The target, transcriptional activator protein CopR from Bacteroidota (possibly a single domain of it): MILIVDDKPENIFSLDKTLQAKGFRTDSALSGEEALKKCLKNEYALIILDVQMPEMDGYEVAEFLSSSKKTKDIPIIFLPPRQKLTGSFPNLLTLTVWRA

The starting binder, a nanobody: EVQLLESGGGEVQPGGSLRLSCAASGFTFSYYFMSWYRQAPGKQREWVSTIGDMGNTKYAESVKGRFTISRDNAKNTLYLQMSSLRAEDTAVYYCAAGWSFTDASGGIILLEIDYWGQGTLVTVKP

Folding the sequences together gives this model.
Amino acid sequence: MILIVDDKPENIFSLDKTLQAKGFRTDSALSGEEALKKCLKNEYALIILDVQMPEMDGYEVAEFLSSSKKTKDIPIIFLPPRQKLTGSFPNLLTLTVWRA
Amino acid sequence: EVQLLESGGGEVQPGGSLRLSCAASGFTFSYYFMSWYRQAPGKQREWVSTIGDMGNTKYAESVKGRFTISRDNAKNTLYLQMSSLRAEDTAVYYCAAGWSFTDASGGIILLEIDYWGQGTLVTVKP
């Protein structure tokens, strides 16, 4: 199951639809705190983590996740704060490359 | 099967000391955040102290400076050294195993408990 973390529901909705169309199960969190609570209660194979969030940003979430043996080994894909995907590099892999 | 077995409870005079032990089995003890909780008669269970897998500790304000939590991972055992005991410390004390996160200052946050012990009674005489 993939956890999508973003304070904006529209961003979650778009990514959720893309991942479900590819056969992935998804869950979501609208804040860093909600994401951390869910990670202690549930098992996730991947976390897609927006950087720009109010109160607890994505880097802070990642630091907390690294502090627990339950969660430190879960892969994290960061969504960078300053770049919008406007088209086209050829597929979903470009999200990370363009934002690095 | 997971077991958490507390011992070391008993009666003590005010200002006295006790050491509680919790023997753990059935899980990887060294990975877990270990905690003590207590429940006085007619009250809700309250958090007392937690020790992380890396040895970081946190205490409830009511017990700071009087109680010391420790662990021995080689013996799968959690301890609580209680000193300067007061009547309000009278309770059933529970060992607990769970998960948490640690902030940059070493603070323990968002504690989730997976396993509870049976409890051991501590009575501080009036």
């Amino acid at each position: 199951m993939i956890l999508i973390v973003d304070d904006k529901p529209e961003n979650i909705f778009s990514l959720d639809k893309t991942l479900q169309a590819k056969g992935f199960r998804t869950d979501s969190a609208l804040s860093g705190e909600e994401a951390l609570k869910k990670c202690l209660k549930n098992e996730y194979a991947l976390i897609i983590l927006d950087v720009q969030m109010p109160e607890m940003d994505g880097y802070e979430v990642a630091e907390f996740l690294s502090s627990s043996k339950k969660t430190k080994d879960i892969p994290i894909i960061f969504l960078p704060p300053r770049q919008k995907l406007t088209g086209s590099f050829p597929n979903l892999l470009t999200l990370t490359v363009w934002r690095a | 099967e997971v077991q958490l077995l507390e011992s070391g409870g008993g009666e003590v005079q005010p200002g006295g000391s006790l050491r509680l032990s919790c023997a753990a089995s059935g899980f990887t003890f060294s990975y877990y955040f270990m905690s003590w909780y207590r429940q006085a008669p007619g009250k809700q269970r309250e958090w007392v102290s937690t020790i992380g897998d890396m040895g970081n500790t946190k205490y409830a304000e009511s017990v700071k400076g009087r109680f010391t939590i420790s662990r021995d991972n080689a013996k799968n055992t959690l301890y609580l050294q209680m000193s300067s005991l007061r009547a309000e410390d009278t309770a059933v004390y529970y060992c607990a195993a769970g998960w948490s996160f640690t902030d940059a200052s070493g603070g323990i946050i968002l504690l989730e408990i997976d396993y509870w012990g049976q409890g051991t009674l501590v009575t501080v005489k009036p």

The site combines two helical stretches of the target, around Leu36 to Lys41 and Phe64 to Ser67, with the loop from Ser68 to Thr71. It offers hydrophobic side chains interspersed with lysines. The nanobody meets it mainly through CDR3, while its Tyr31 in CDR1 rests against target Lys69 and its Asp53 in CDR2 forms a salt bridge with the same lysine. Residues are numbered sequentially along each chain, not by an antibody scheme.

All structures and outcomes here are computed, so they are plausible forecasts that no experiment has checked. Each round makes a mutation in the parent, the best binder up to that point.

Round 1. Binder Glu112 in CDR3 lies against target Leu40 and Lys41. What does Glu112→Gln do?

Prediction: Affinity is expected to be much lower, and the parent stays. The variant cannot be placed reliably on the target. Glutamine keeps the shape of glutamate and removes its charge, but the parent shows no salt bridge here, so the contacts do not explain a loss this large.

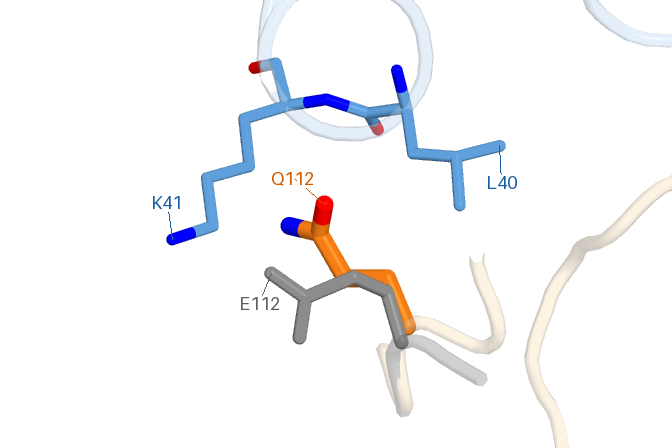
Glu112→Gln overlaid on the parent's pose near target Leu40 and Lys41, with the old side chain gray, the new one orange and target residues blue. Dashes in these pictures mark polar contacts in a single prediction; the discussion ignores those that don't recur across predictions.

Round 2. Binder Ile109 in CDR3 touches the ring of target Phe64. How does Ile109→Val compare?

Prediction: The two perform about equally in silico, and the parent is kept. Valine still reaches Phe64. Like isoleucine, it is hydrophobic and branched at the beta carbon, next to the backbone, so the extra carbon of isoleucine seems dispensable.

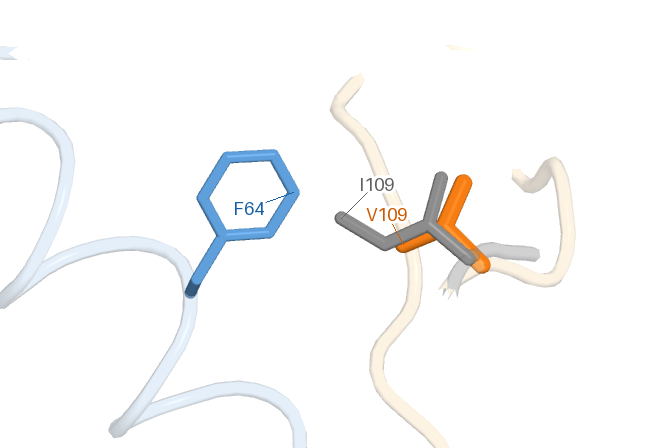
Ile109→Val beside target Phe64.

Round 3. The backbone of binder Thr102, in CDR3, hydrogen-bonds to target Ser67. What follows from Thr102→Gln?

Prediction: A large predicted loss, so threonine remains. No dependable bound arrangement emerges. Although the bond belongs to the backbone, the side chain can influence where that backbone lies, and a long, flexible glutamine may support it less well than a compact threonine.

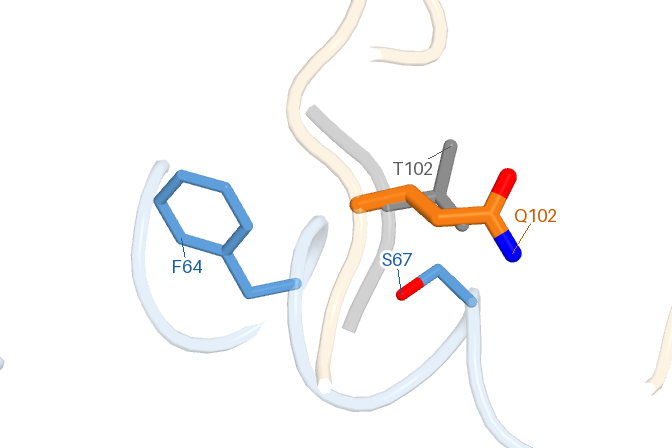
Thr102→Gln with target Phe64 and Ser67.

Round 4. Binder Leu110 in CDR3 sits against Leu36 and Lys37 on a target helix. How does Leu110→Gln fare?

Prediction: It is predicted to bind far worse and is dropped. The binder's position on the target becomes uncertain. Leucine suits both a neighboring leucine and the hydrocarbon stem of a lysine, whereas a polar amide would probably give up water there without finding good hydrogen-bond partners.

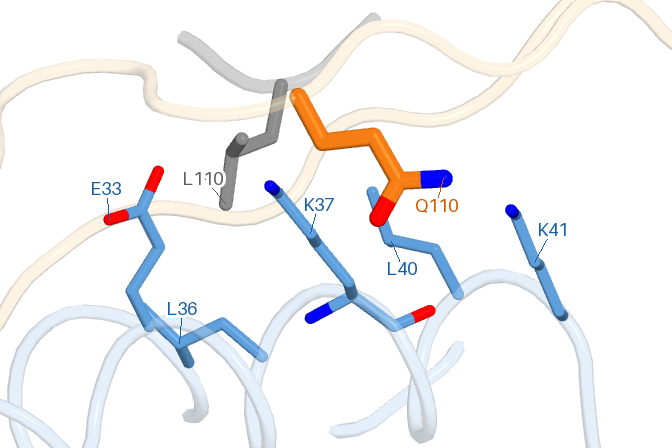
Leu110→Gln superimposed on the parent's pose, among target Glu33, Leu36, Lys37, Leu40 and Lys41.

Round 5. Binder Phe101 in CDR3 nestles among target Leu36, Leu40, Phe64, Leu65, Ser68 and Thr71. What is the effect of Phe101→Leu?

Prediction: The variant badly underperforms in silico, and phenylalanine stays. No convincing complex is found. Hydrophobic character alone appears insufficient: leucine is smaller and lacks the flat ring, so it probably cannot fill a pocket that spans both helices and the loop.

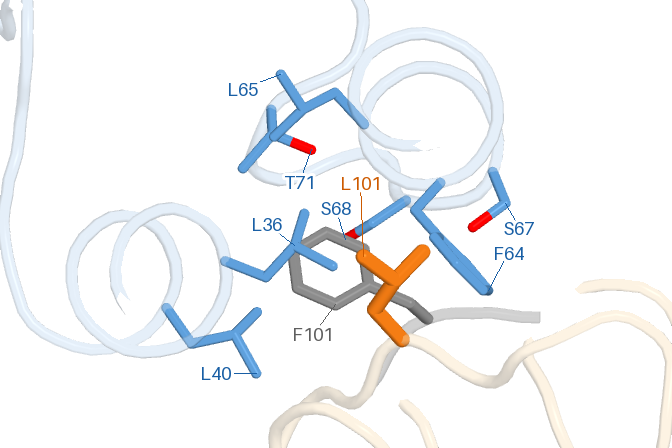
Phe101→Leu laid onto the parent's pose, with target residues including Leu36, Leu40, Phe64 and Leu65.

Round 6. The same binder ring contacts the target's cluster of leucines and Phe64. What happens with Phe101→Glu?

Prediction: Modelled affinity falls sharply, leaving the parent in place. This variant also lacks a well-defined binding position. Beyond removing the ring, the mutation would put a negative charge among nonpolar side chains, which likely cannot compensate for stripping away its water.

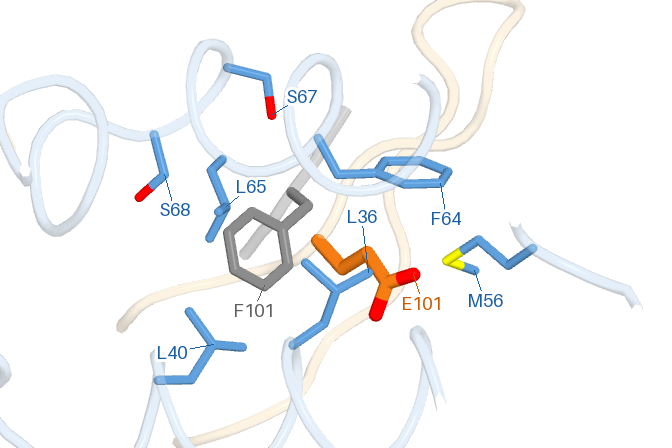
Phe101→Glu overlaid on the parent's pose, with target residues including Leu36, Leu40, Met56, Phe64 and Leu65.

Round 7. Binder Thr102 meets the target through its backbone hydrogen bond to Ser67. What does Thr102→Tyr bring?

Prediction: The variant is predicted to bind better and becomes the parent. Tyr102 keeps the backbone bond and also packs against Ser67. Its broad, rigid ring probably adds contact surface while leaving the loop's path intact, something the flexible glutamine may have been unable to do.

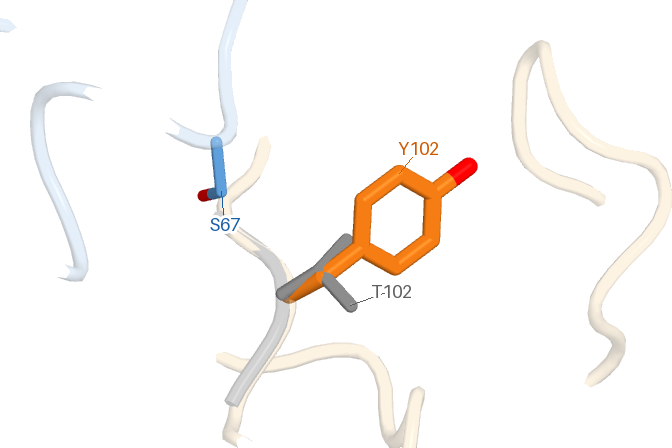
Thr102→Tyr next to target Ser67.

Round 8. In the parent, which now carries Tyr102, binder Ile109 leans on target Phe64. How does Ile109→Leu perform?

Prediction: This mutation is expected to hurt greatly and is not kept. The binder no longer has a trustworthy placement. Leucine has the same atoms as isoleucine but branches one carbon farther out. Since valine was tolerated, beta branching may matter, either for shaping the loop or for fitting against Phe64.

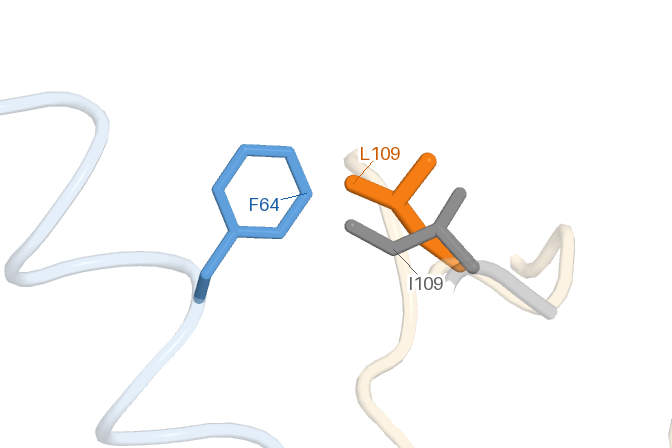
Ile109→Leu with target Phe64.

Round 9. Binder Ser100 in CDR3 makes a backbone hydrogen bond to Ser68 in the target loop. What comes of Ser100→Lys?

Prediction: Computed affinity is far lower, so serine is retained. The complex is too uncertain to show new contacts. A long lysine may be crowded where the backbone approaches the target closely, and its positive charge could be repelled by target Lys69 and Lys70.

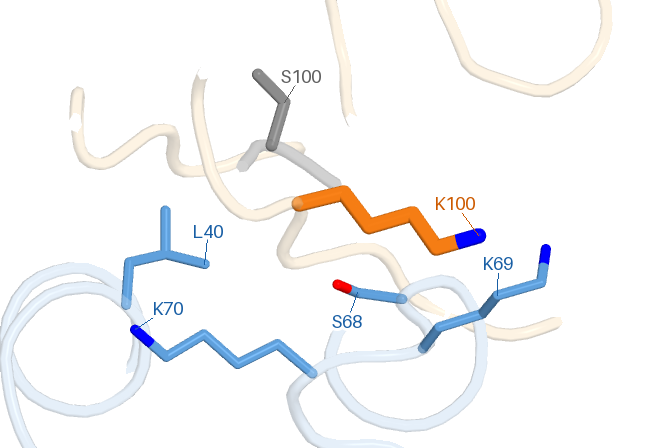
Ser100→Lys superimposed on the parent's pose, near target Leu40, Ser68, Lys69 and Lys70.

Round 10. Starting again from binder Ser100 and its backbone bond to target Ser68, what does Ser100→Gly do?

Prediction: Expected affinity is essentially unchanged, and the parent stands. Glycine preserves the bond, although binder Asp103 loses its contact with target Phe64. The serine hydroxyl therefore seems unnecessary. Taken with the lysine result, this suggests that the position mainly needs to be small.

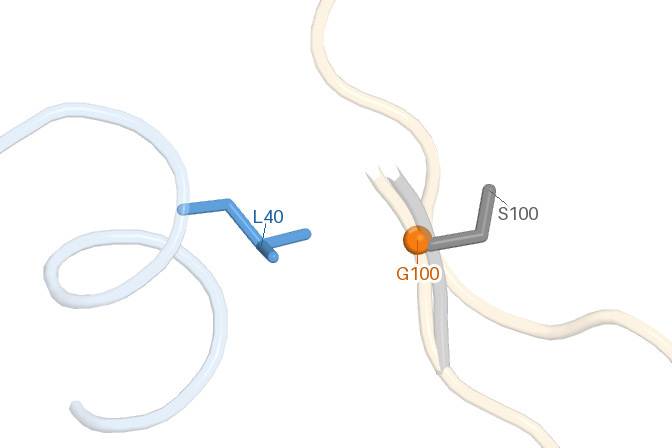
Ser100→Gly near target Leu40.

Round 11. Binder Tyr102 both rests on target Ser67 and bonds to it through the backbone. How does Tyr102→Leu turn out?

Prediction: It underperforms by a wide margin in silico, and tyrosine is carried forward. No reliable binding geometry remains. Simply being larger or more hydrophobic than threonine is apparently not enough. Leucine and glutamine both lack tyrosine's ring and threonine's beta branch, either of which might steady this part of the loop.

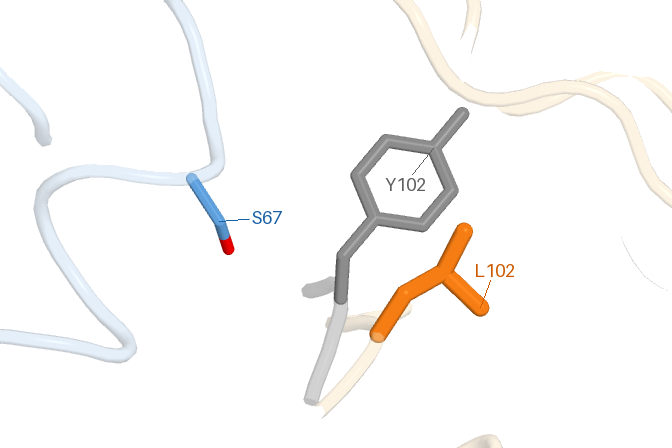
Tyr102→Leu beside target Ser67.

Round 12. Binder Trp99 in CDR3 lies along target Lys69 and Lys70. What is the result of Trp99→His?

Prediction: The variant is predicted to bind much worse and is set aside. His99 touches target Lys70 and Leu40 but no longer Lys69. Elsewhere, the salt bridge from binder Asp53 to Lys69 gives way to simple packing, and binder Ser100 loses its backbone bond to target Ser68. The large indole, a good surface for lysine stems, may hold the target loop in register for these neighboring interactions.

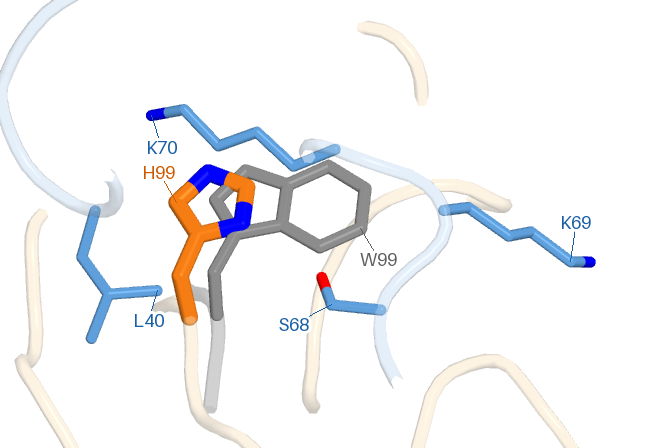
Trp99→His with target Leu40, Ser68, Lys69 and Lys70.

Round 13. Binder Phe101 occupies the pocket lined by target Leu36, Leu40, Phe64 and Leu65. How does Phe101→Lys compare?

Prediction: A steep predicted loss, and the parent is unchanged. The variant has no clear seat on the target. Lysine offers a hydrocarbon stem, but it is narrow and ends in a charge. With nonpolar, acidic and basic replacements all disfavored, the ring's size and shape are the likely requirement.

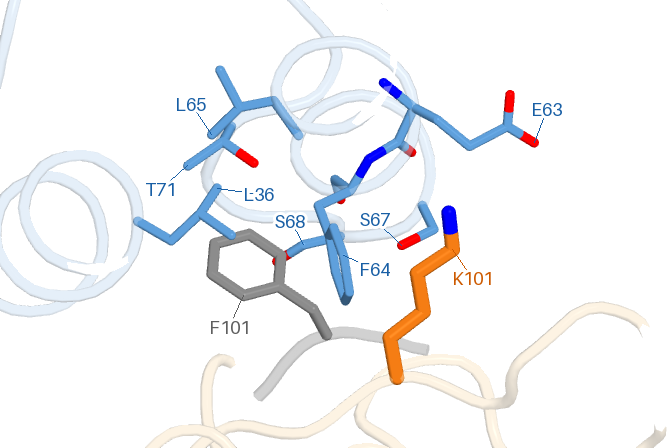
Phe101→Lys among target residues including Leu36, Glu63, Phe64, Leu65 and Thr71.

Round 14. Binder Asp103 in CDR3 is in contact with target Phe64. What does Asp103→Tyr change?

Prediction: The mutation is expected to hurt severely, so aspartate stays. Pairing two aromatic rings is chemically reasonable, yet no credible complex results. The contacts do not explain this, especially as the Phe64 contact vanished at little cost in round 10. Tyrosine may be too bulky, or aspartate may help the loop turn.

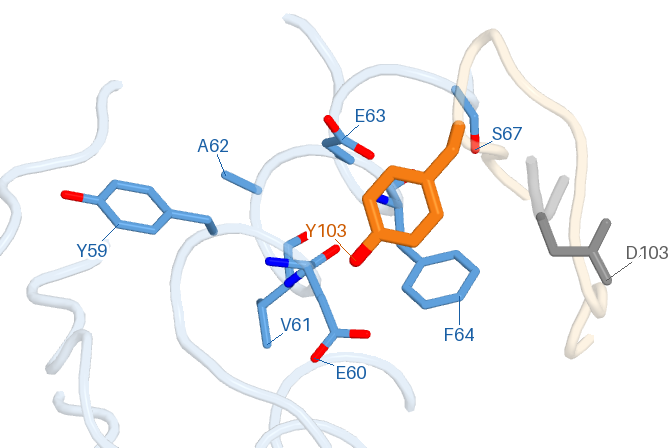
Asp103→Tyr laid onto the parent's pose, beside target Tyr59 through Phe64 and Ser67.

Round 15. Binder Ile109 presses its branched side chain against target Phe64. What happens with Ile109→Pro?

Prediction: Modelled affinity is much lower, and isoleucine is kept. How the variant would sit on the target is unresolved. Proline restricts the backbone and removes its amide hydrogen, which could distort CDR3. It also lacks the beta branch shared by isoleucine and valine.

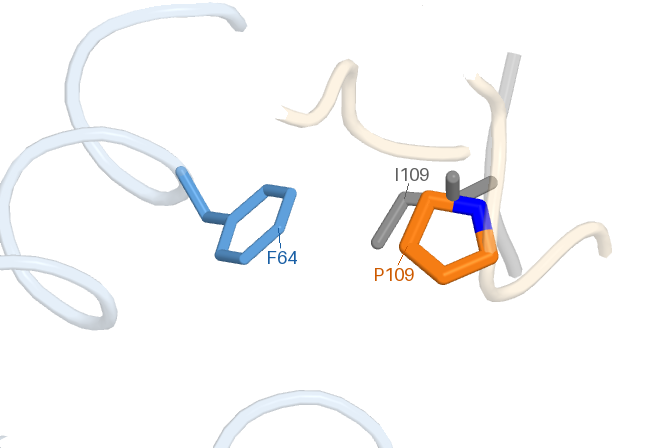
Ile109→Pro next to target Phe64.

Round 16. Binder Met54 in CDR2 has no consistent contact with the target. How does Met54→Arg fare?

Prediction: It outperforms the parent in silico and takes its place. Arg54 forms a hydrogen bond to the backbone of target Ser67, the residue already engaged by binder Tyr102. Arginine is long and ends in hydrogen-bond donors, which methionine lacks, so the predicted gain probably comes from giving CDR2 a further attachment point.

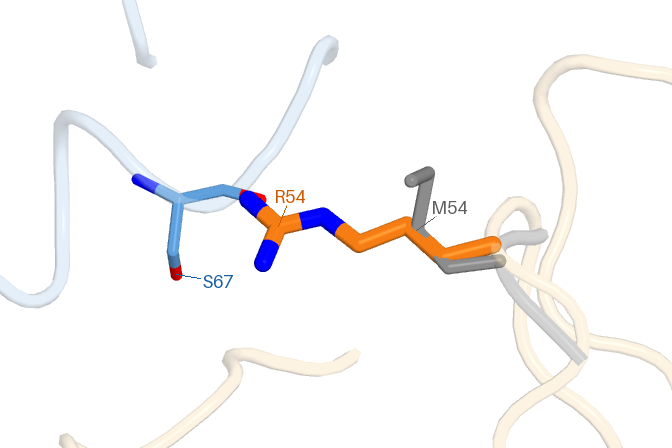
Met54→Arg with target Ser67.

Round 17. In the parent carrying Arg54 and Tyr102, binder Glu112 lies against target Leu40 and Lys41. What does Glu112→Tyr do?

Prediction: Computed affinity is about the same, and glutamate is retained. Tyr112 touches the same target residues, its ring plausibly suiting the leucine and the lysine stem. A negative charge thus seems unnecessary, at least in this parent, and the predicted loss with glutamine in the starting binder remains unexplained.

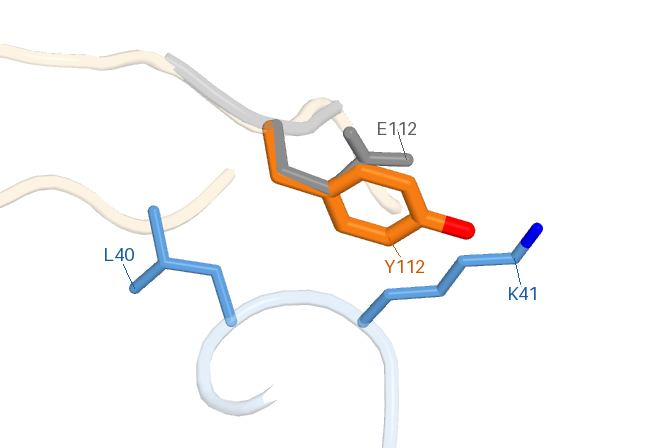
Glu112→Tyr beside target Leu40 and Lys41.

The best design overall carries Met54→Arg + Thr102→Tyr. It is predicted to bind far better than the starting nanobody, although confidence in its modelled interface is only moderate.

Its sequence: EVQLLESGGGEVQPGGSLRLSCAASGFTFSYYFMSWYRQAPGKQREWVSTIGDRGNTKYAESVKGRFTISRDNAKNTLYLQMSSLRAEDTAVYYCAAGWSFYDASGGIILLEIDYWGQGTLVTVKP

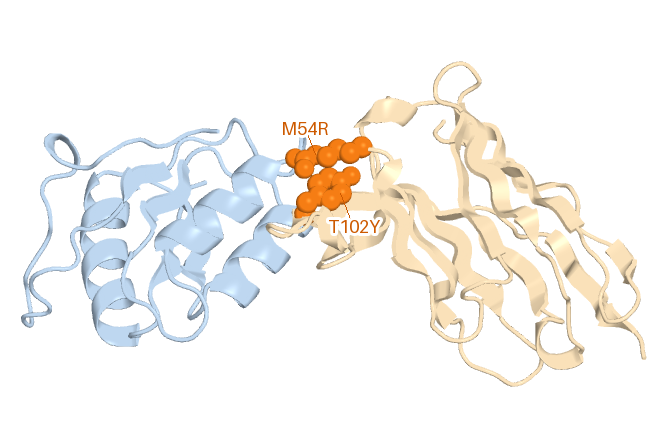
The whole final complex, with the target pale blue, the binder pale orange and the side chains from Met54→Arg + Thr102→Tyr as orange spheres.

For this target, the predictions favor a CDR3 that covers the hydrophobic surface of the helices with closely fitting side chains. Binder Phe101 is central, its aromatic ring set among target Leu36, Leu40, Phe64 and Leu65. Around it, the binder does best with a nonpolar leucine at 110, a beta-branched isoleucine or valine at 109, and aspartate rather than tyrosine at 103. Position 112 accepts glutamate or tyrosine.

Along target Ser67 to Lys70, the predictions favor hydrogen bonds involving the backbone, flanked by aromatic packing. On the binder, that means tryptophan at 99, a small serine or glycine at 100, tyrosine at 102 and arginine at 54. Binder Tyr31 and Asp53 engage target Lys69 in both the starting and final designs, though neither was varied.

The changes to avoid, by these predictions, are charge or loss of the ring at binder position 101, a smaller ring at 99, a long positive side chain at 100, glutamine at 102, 110 or 112, leucine at 102 or 109, and proline at 109. Several of these look conservative, which suggests that at this site a side chain's exact shape matters as much as its chemical class.